Client: The target is prefoldin subunit 1 from Hanseniaspora: MAVTEQDQRELSISQQQLVQLNQQKQLLKLTETELIEKNNKDYIYTGIGKAFFKQNKQDFQKQIKDNTDMIDEHLNAIHKKIDIISKK

The starting antibody Fv, with its heavy chain (HC) and light chain (LC) each numbered sequentially, is: VH: EVQLVESGGGLIQPGGSLRLSCAASGFTLKDFFMSWVRQAPGKGLEWVSVIYRKRLIQYADSVKGRFTISRDNSKNTLYLQMSSLRAEDTAVYYCARKEINTFEYWGQGTMVTVSS VL: DIQMTQSPFTLSASVGDRVTITCRASQSIFNTVNWYQQKPGKAPKLLIYAVNNLQSGVPSRFSGSESGTDFTLTISSLQPEDFATYYCQQQLLTNITFGQGTKVEIK

Folding the sequences together gives this model.
């Protein structure tokens, strides 16, 4: 079966999703390294505009893990979708 | 043909518990992201919960700790166990199959009314 | 959380009118906006995914676009079957939100 115009559009959408999700995953890894692993304190500050809020370091680490796991679920699904389309 | 059929809705008092079921046909439920979305009478759509292929689960803040999403692969059925129900949980509950970021297929919904 | 602010809340129009519905995201999102149509007593139906891609079986009079954080659904020539409520929806990571809806009514 040949790759259709609709298949090409779906591949393009999927590639954009991969780029966006990988960028977000990289930001989470950098955040974990800079704000959590290199920080000696039990708390961190996170910013909203000009304001910074103190939050529990372990809670923030859990947020990073949960978001990373969710990104990995989506990346896996997108890769499978690309594989299906590419093997037509 | 993809079909989703919700059941288990009804009238319940505040603080009560209720389990919703969503029977899936035309596809294998464990191979897809599955979600619950609700709609209060006369109101808009509100996402409730999602279960991913590898059993990662996410909840809306409004239901965390009170609702549990699950699936039974042998019955090809999605569940929503609701507890500590409140008046604001009154809604039609839709089961939906999620395609990455979209809700592509929806059931017809089951009504949950939480009232004294 | 990302809020999707939909406008107008209610829109009165005649058959043949060009209808435009706008959804504004509270922060930047990346080609993740989807549009749904819902008729009374029925489940929502996916119309458009990833901003401007028509779902199979959706008439070409429906289109979508974006500019910055504004996302637009357009019906080029309203038909009798298009009187319904329309919702935008986005997902960024674990954040899944719908707009509050726009009801399109007969003028």
């Amino acid at each position: 079966m040949a790759v259709t115009e609709q298949d090409q559009r779906e591949l393009s959408i999927s590639q954009q999703q991969l780029v966006q999700l990988n960028q977000q995953k990289q930001l989470l890894k950098l955040t974990e390294t800079e704000l959590i692993e290199k920080n000696n304190k039990d708390y961190i500050y996170t910013g909203i505009g000009k304001a910074f809020f103190k939050q529990n370091k372990q809670d923030f680490q859990k947020q990073i893990k949960d978001n990373t796991d969710m990104i990995d679920e989506h990346l896996n699904a997108i890769h499978k979708k690309i594989d299906i389309i590419s093997k037509k | 043909e993809v079909q989703l059929v919700e059941s288990g809705g009804g009238l319940i008092q505040p603080g009560g518990s209720l389990r919703l079921s969503c029977a899936a046909s035309g596809f294998t439920l464990k191979d897809f992201f599955m979600s619950w979305v609700r709609q209060a009478p006369g109101k808009g759509l509100e996402w409730v919960s999602v279960i991913y292929r590898k059993r990662l689960i996410q909840y809306a803040d409004s239901v965390k700790g009170r609702f549990t999403i699950s699936r039974d692969n042998s019955k090809n059925t999605l569940y929503l166990q609701m507890s500590s129900l409140r008046a604001e949980d009154t809604a039609v509950y839709y089961c939906a199959r999620k395609e990455i970021n979209t809700f592509e297929y929806w059931g017809q919904g089951t009504m949950v009314t939480v009232s004294s | 959380d990302i809020q999707m602010t939909q406008s107008p809340f209610t829109l009165s129009a005649s058959v043949g009118d060009r209808v435009t519905i706008t959804c504004r995201a509270s922060q930047s999102i990346f080609n993740t906006v989807n549009w749904y149509q819902q008729k009374p007593g029925k489940a929502p139906k996916l119309l458009i995914y990833a901003v401007n891609n028509l779902q199979s079986g959706v008439p070409s009079r429906f289109s979508g676009s974006e500019s910055g954080t504004d996302f637009t659904l357009t019906i080029s020539s309203l038909q009798p079957e298009d009187f319904a409520t329309y919702y935008c929806q986005q997902q960024l990571l674990t954040n899944i939100t719908f707009g509050q809806g726009t009801k399109v009514e007969i003028k």

Consultant: Every structure and every effect on binding here is a computational prediction, not a measurement.

Client: The first candidate is HC Arg53Glu + Lys54Arg, in CDR-H2. Arg53 rests on target Ala77, close to target Lys80, while Lys54 lies against target Glu73 and makes a backbone hydrogen bond with it. What happens?

Consultant: The pair is predicted to strengthen binding and becomes the incumbent, the design to beat. HC Glu53 forms a salt bridge with target Lys80, and HC Arg54 keeps the Glu73 contacts while reaching target Asn76. Turning repulsion into attraction probably helps, though the mutations come together.

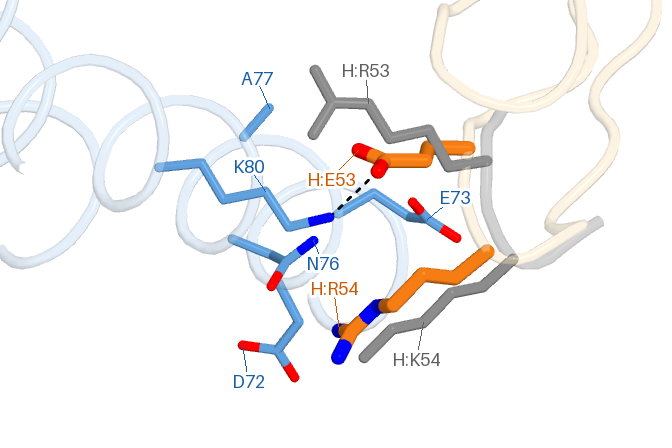
HC Arg53Glu + Lys54Arg beside target Glu73, Asn76 and Lys80, with old side chains gray, new ones orange and target residues blue. Throughout, dashed lines are the polar contacts of just the one model drawn; the discussion ignores those that don't recur across predictions.

Client: What about HC Glu53Arg + Gln58Lys? Glu53 holds that bridge, and Gln58 touches target Met70.

Consultant: The modelled interaction gets weaker, so the incumbent stays. HC Lys58 pairs with target Asp66 and HC Arg53 hydrogen-bonds to target Asn76, but positive charge again faces target Lys80, which likely outweighs those gains.

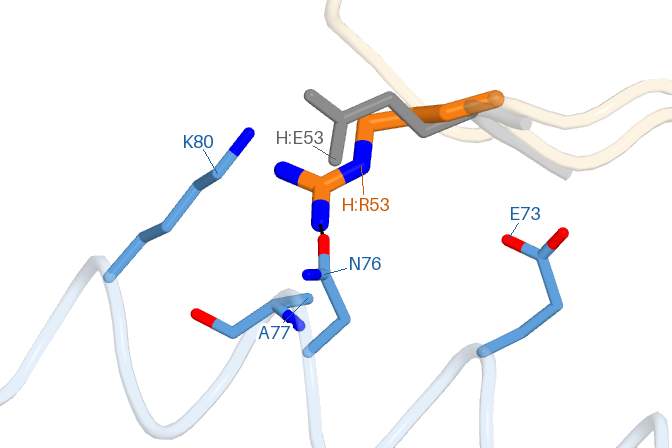
HC Glu53Arg with target Asn76, Ala77 and Lys80.

Client: Try HC Tyr52Phe + Leu56Phe. Tyr52 sits against target Met70, Glu73 and His74, and Leu56 against target Asp69, Met70 and Glu73.

Consultant: This is predicted to be very harmful and is dropped. The antibody gets no reliable placement, so there are no contacts to interpret. The missing hydroxyl or the bulkier ring at HC 56 could be responsible.

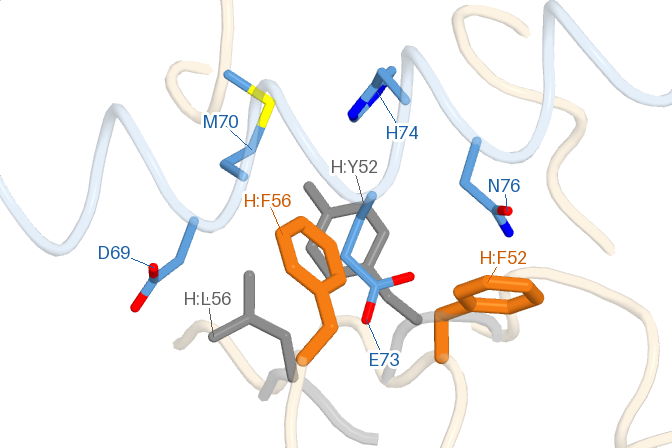
HC Tyr52Phe + Leu56Phe laid onto the incumbent's pose, near target Asp69, Met70, Glu73 and His74.

Client: And HC Asn101Gly + LC Phe30Asn? Asn101, in CDR-H3, grazes target Gln17 and His74. Phe30, in CDR-L1, leans on target Gln20 and Gln24.

Consultant: They are predicted to weaken binding, and the incumbent stands. Both new residues make only faint contact, and HC Ile100 shifts from target Ala77 to Gln17. Glycine may loosen CDR-H3, but its effect is not isolated.

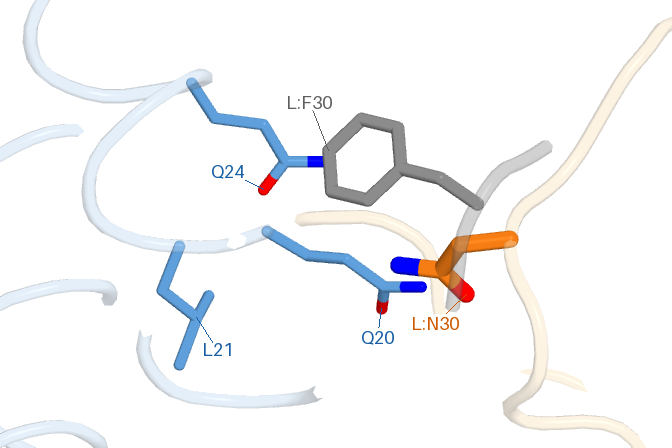
LC Phe30Asn with target Gln20, Leu21 and Gln24.

Client: Suppose we take HC Glu99Asp + LC Phe30Asn. Glu99 has a salt bridge to target Lys81, and Phe30 still lies on the glutamines.

Consultant: The modelled interaction gets stronger, giving a new incumbent. HC Asp99 retains the bridge, although it sits near the like charge of target Glu10, and LC Asn30 rests on target Gln20. These contacts do not explain the gain. Since Phe30Asn appears in both a loss and a win, its companion mutation seems to matter.

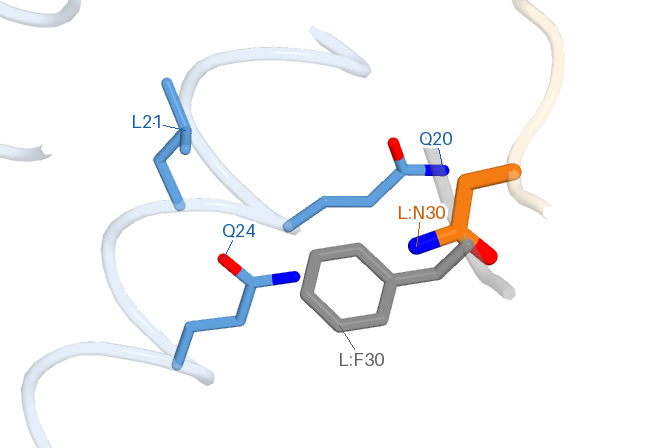
LC Phe30Asn beside target Gln20, Leu21 and Gln24.

Client: How does HC Tyr52His + Glu53Trp fare? Tyr52 covers target Met70, Glu73 and His74. Glu53 bridges to target Lys80 and has a backbone hydrogen bond with target Glu73.

Consultant: It is predicted to be strongly deleterious and is rejected, with no dependable binding geometry emerging. Tryptophan cannot form the salt bridge, and histidine offers a smaller, more polar ring, so either may contribute.

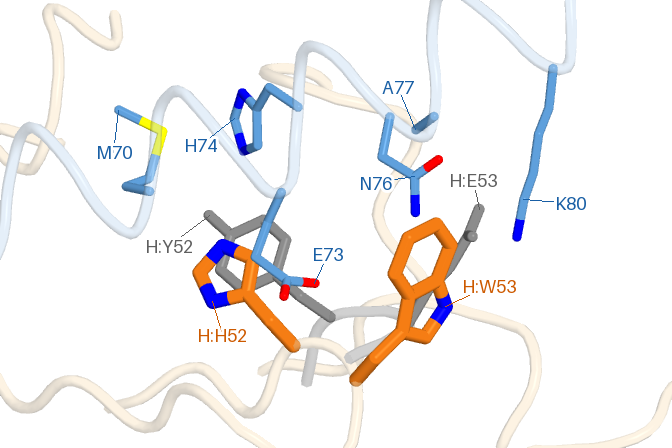
HC Tyr52His + Glu53Trp with target Met70, Glu73, His74 and Lys80.

Client: Consider HC Glu53Leu + Ile100Glu. Glu53 pairs with target Lys80, and Ile100 nestles against target Ala77 and Ile78.

Consultant: Binding is predicted to weaken, so neither is kept. HC Leu53 touches target Ala77 but gives up the bridge. HC Glu100 hydrogen-bonds to target His74, yet puts a charge against nonpolar Ile78. Both trades plausibly cost something.

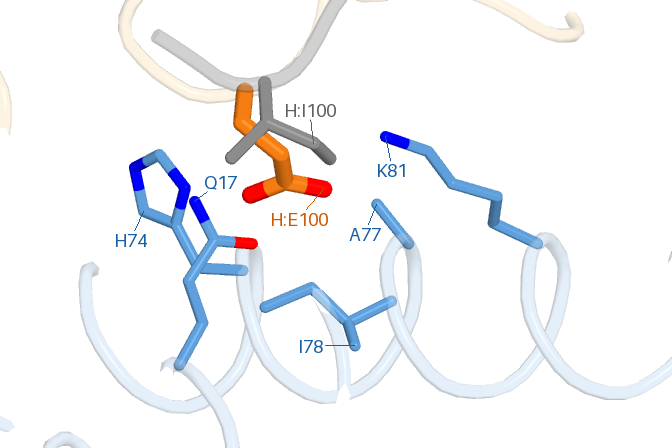
HC Ile100Glu with target His74, Ala77 and Ile78.

Client: What of HC Leu56Met + LC Tyr49Ser? Leu56 contacts target Asp69, Met70 and Glu73. Tyr49, a framework residue, hydrogen-bonds to target Gln6 and Glu10 and lies against Glu10 and Ile13.

Consultant: This candidate is predicted to be beneficial and takes over as incumbent. HC Met56 keeps leucine's contacts and adds a backbone hydrogen bond with target Glu73, as does neighboring HC Arg55, which also gains a salt bridge to target Asp69. LC Ser49 only brushes target Glu10, while LC Asn53 picks up a hydrogen bond to target Arg9. Flexible methionine may let CDR-H2 settle, or removing tyrosine may free room.

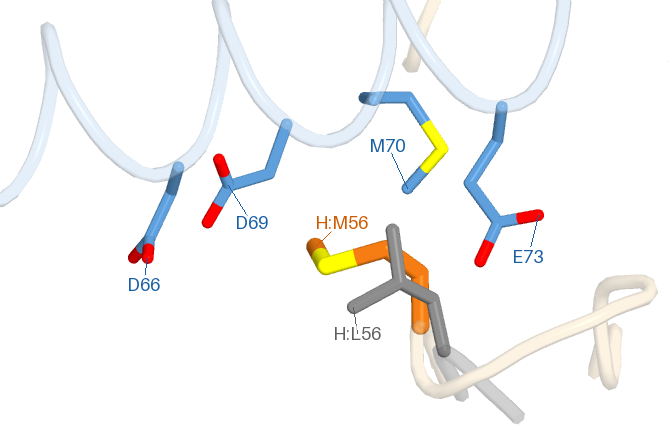
HC Leu56Met with target Asp69, Met70 and Glu73.

Client: Next is HC Met56Ile + Asp99Lys. Met56 has the contacts you just described, and Asp99 bridges to target Lys81.

Consultant: The prediction is a severe weakening, without a trustworthy pose, so the incumbent remains. Lysine would likely repel target Lys81, and isoleucine's branch near the backbone may fit poorly.

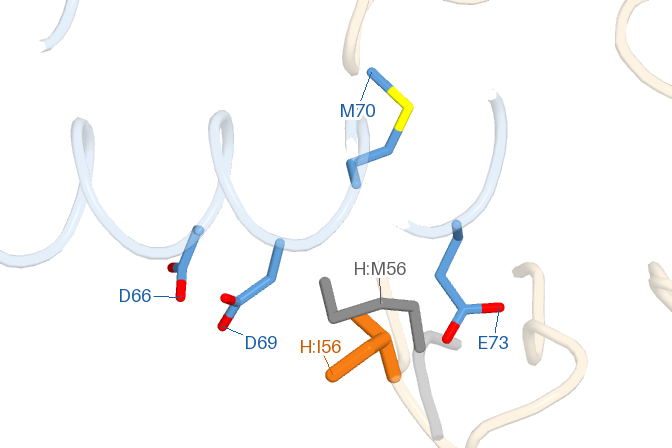
HC Met56Ile with target Asp69, Met70 and Glu73.

Client: What about LC Ser56Tyr + Thr94Phe? Ser56, in CDR-L2, has no lasting target contact. Thr94, in CDR-L3, touches target Met70.

Consultant: They are predicted to be neutral and are not adopted. LC Tyr56 skims target Gln6. LC Phe94 covers target Met70, Ile71 and His74, but LC Leu93 loses those same contacts, so one hydrophobic side chain apparently just displaces another.

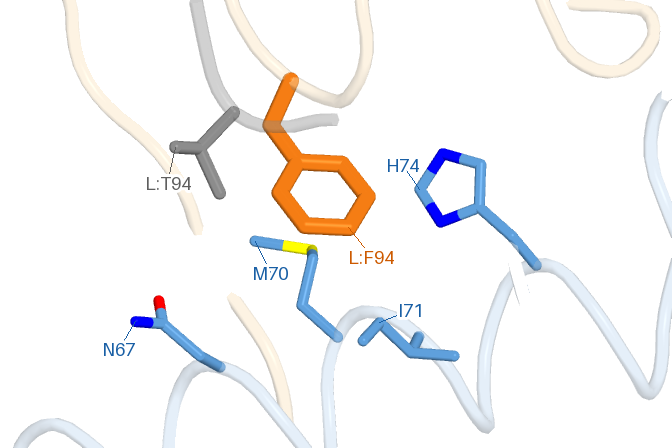
LC Thr94Phe with target Met70, Ile71 and His74.

Client: And HC Asp99His + LC Asn53Ser? Asp99 pairs with target Lys81. Asn53 hydrogen-bonds to target Arg9 and Glu10 and rests on Ile13.

Consultant: The modelled interaction gets much weaker, and both are discarded. HC His99 touches target Lys81 without a salt bridge, LC Ser53 hardly reaches the target, and HC Arg55 loses its bridge to target Asp69. Losing polar anchors on both chains is the likely cause.

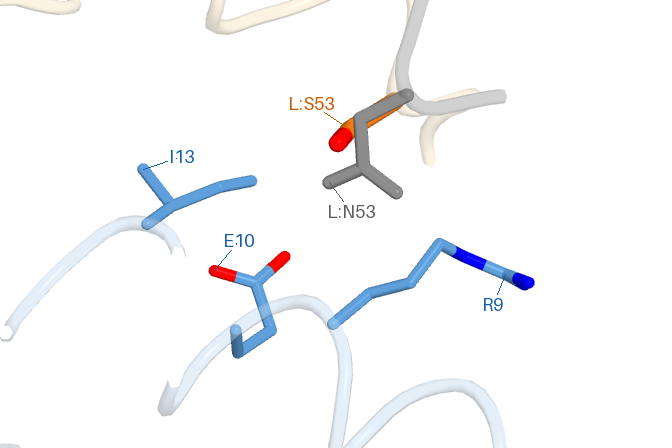
LC Asn53Ser with target Arg9, Glu10 and Ile13.

Client: Try LC Ser56Tyr + Leu93Met. Ser56 makes no stable contact, while Leu93 sits on target Met70, Ile71 and His74.

Consultant: That is predicted to be harmful, leaving the incumbent in place. LC Tyr56 finds no steady partner. LC Met93 trades target His74 for Gln24, and the HC Arg55 bridge disappears. Ser56Tyr was part of a neutral candidate, so suspicion falls on methionine fitting this patch less well.

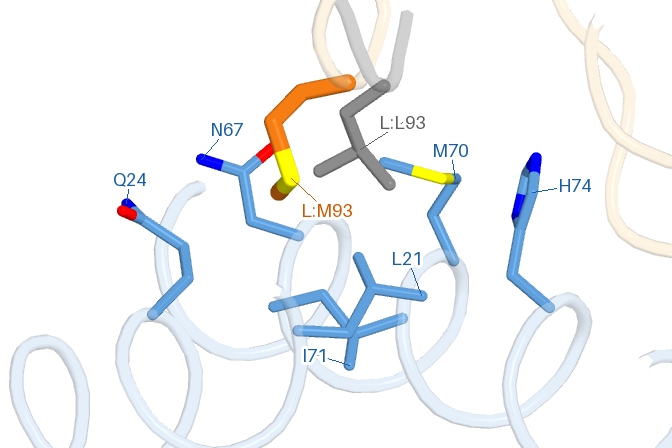
LC Leu93Met with target Gln24, Met70, Ile71 and His74.

Client: How about HC Ile100Tyr + LC Ser56Thr? Ile100 contacts target Ala77 and Ile78, and Ser56 has no regular partner.

Consultant: This is predicted to be deleterious and is set aside. LC Thr56 just grazes target Gln6. HC Tyr100 spreads over target Gln17, Leu21, His74 and Ile78 but leaves Ala77. HC Arg55 loses target Asp69 and LC Leu93 loses His74, suggesting that the ring disturbs the surrounding fit.

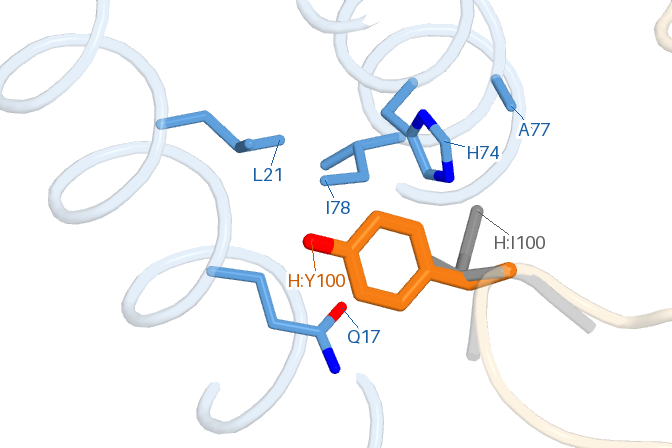
HC Ile100Tyr with target Gln17, Leu21, His74, Ala77 and Ile78.

Client: Take HC Phe33Leu + Met56Tyr. Phe33, in CDR-H1, presses on target His74 and Ala77, and Met56 spans target Asp69, Met70 and Glu73.

Consultant: They are predicted to weaken binding sharply and are not retained. HC Leu33 scarcely meets its former partners, HC Tyr56 loses target Asp69, and HC Glu53 loses its backbone hydrogen bond with target Glu73. Leucine probably leaves a gap, while a ring at HC 56 may sit awkwardly.

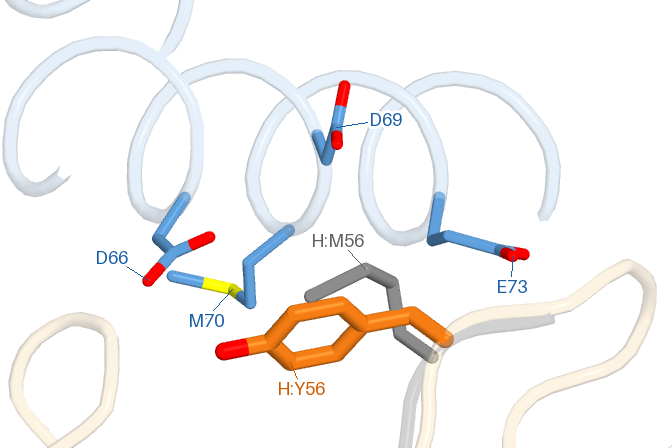
HC Met56Tyr with target Asp69, Met70 and Glu73.

Client: What about HC Arg54Tyr + LC Ser56Leu? Arg54 lies against target Glu73 and shares a backbone hydrogen bond with it. Ser56 has no persistent contact.

Consultant: The pair is predicted to be harmless but brings no gain, so the incumbent holds. HC Tyr54 preserves both interactions, and LC Leu56 does not engage the target. Backbone placement seems to matter more than charge at HC 54.

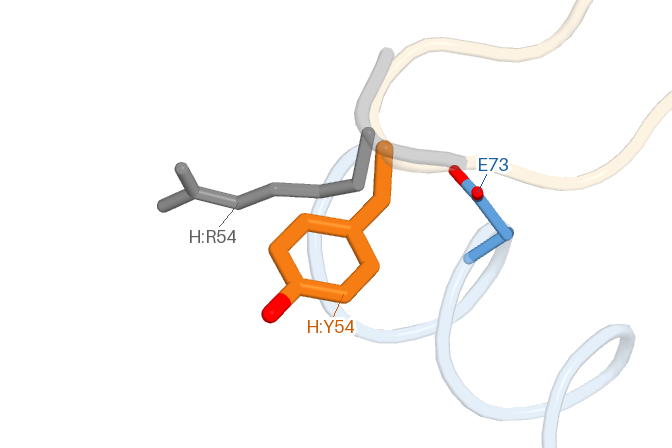
HC Arg54Tyr with target Glu73.

Client: Which design is best overall?

Consultant: The incumbent, carrying HC Arg53Glu + Lys54Arg + Leu56Met + Glu99Asp and LC Phe30Asn + Tyr49Ser. It is predicted to bind far better than the start, with a confidently modelled interface.

Its sequence is: VH: EVQLVESGGGLIQPGGSLRLSCAASGFTLKDFFMSWVRQAPGKGLEWVSVIYERRMIQYADSVKGRFTISRDNSKNTLYLQMSSLRAEDTAVYYCARKDINTFEYWGQGTMVTVSS VL: DIQMTQSPFTLSASVGDRVTITCRASQSINNTVNWYQQKPGKAPKLLISAVNNLQSGVPSRFSGSESGTDFTLTISSLQPEDFATYYCQQQLLTNITFGQGTKVEIK

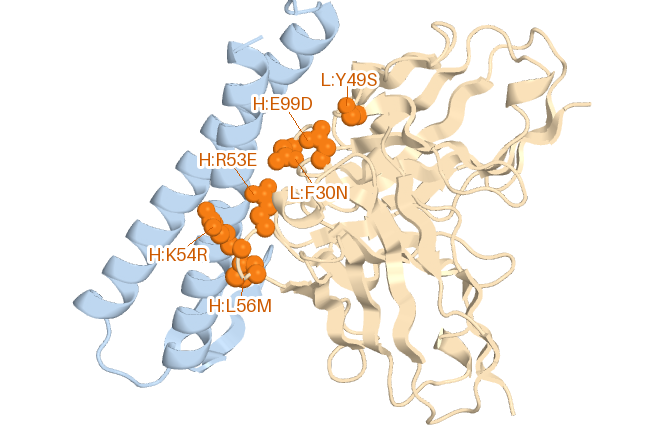
The whole final complex, with the target pale blue, the binder pale orange and side chains that differ from the start as orange spheres.

Client: So what does this target want from a binder?

Consultant: The predictions favor close packing along the target's helix from Met70 to Ile78, flanked by complementary charges, although paired mutations leave individual contributions uncertain. Acidic HC 53 and HC 99 meet target Lys80 and Lys81, and HC Arg55 meets target Asp69. Between them, aromatic HC Phe33 and Tyr52 and aliphatic HC Ile100 and LC Leu93 cover the helix. Flexible HC Met56 lies beside target Glu73, which is held by backbone hydrogen bonds with HC 53 through 56. Polar LC Asn30 engages target Gln20, and LC Asn53 engages target Arg9 and Glu10.

HC 54 and LC 56 look tolerant, and LC 49 can be small. The predictions argue against losing or reversing the acidic charges, replacing HC Tyr52, shrinking HC Phe33 or LC Asn53, putting rings or isoleucine at HC 56, and placing a charge or a large ring at HC 100.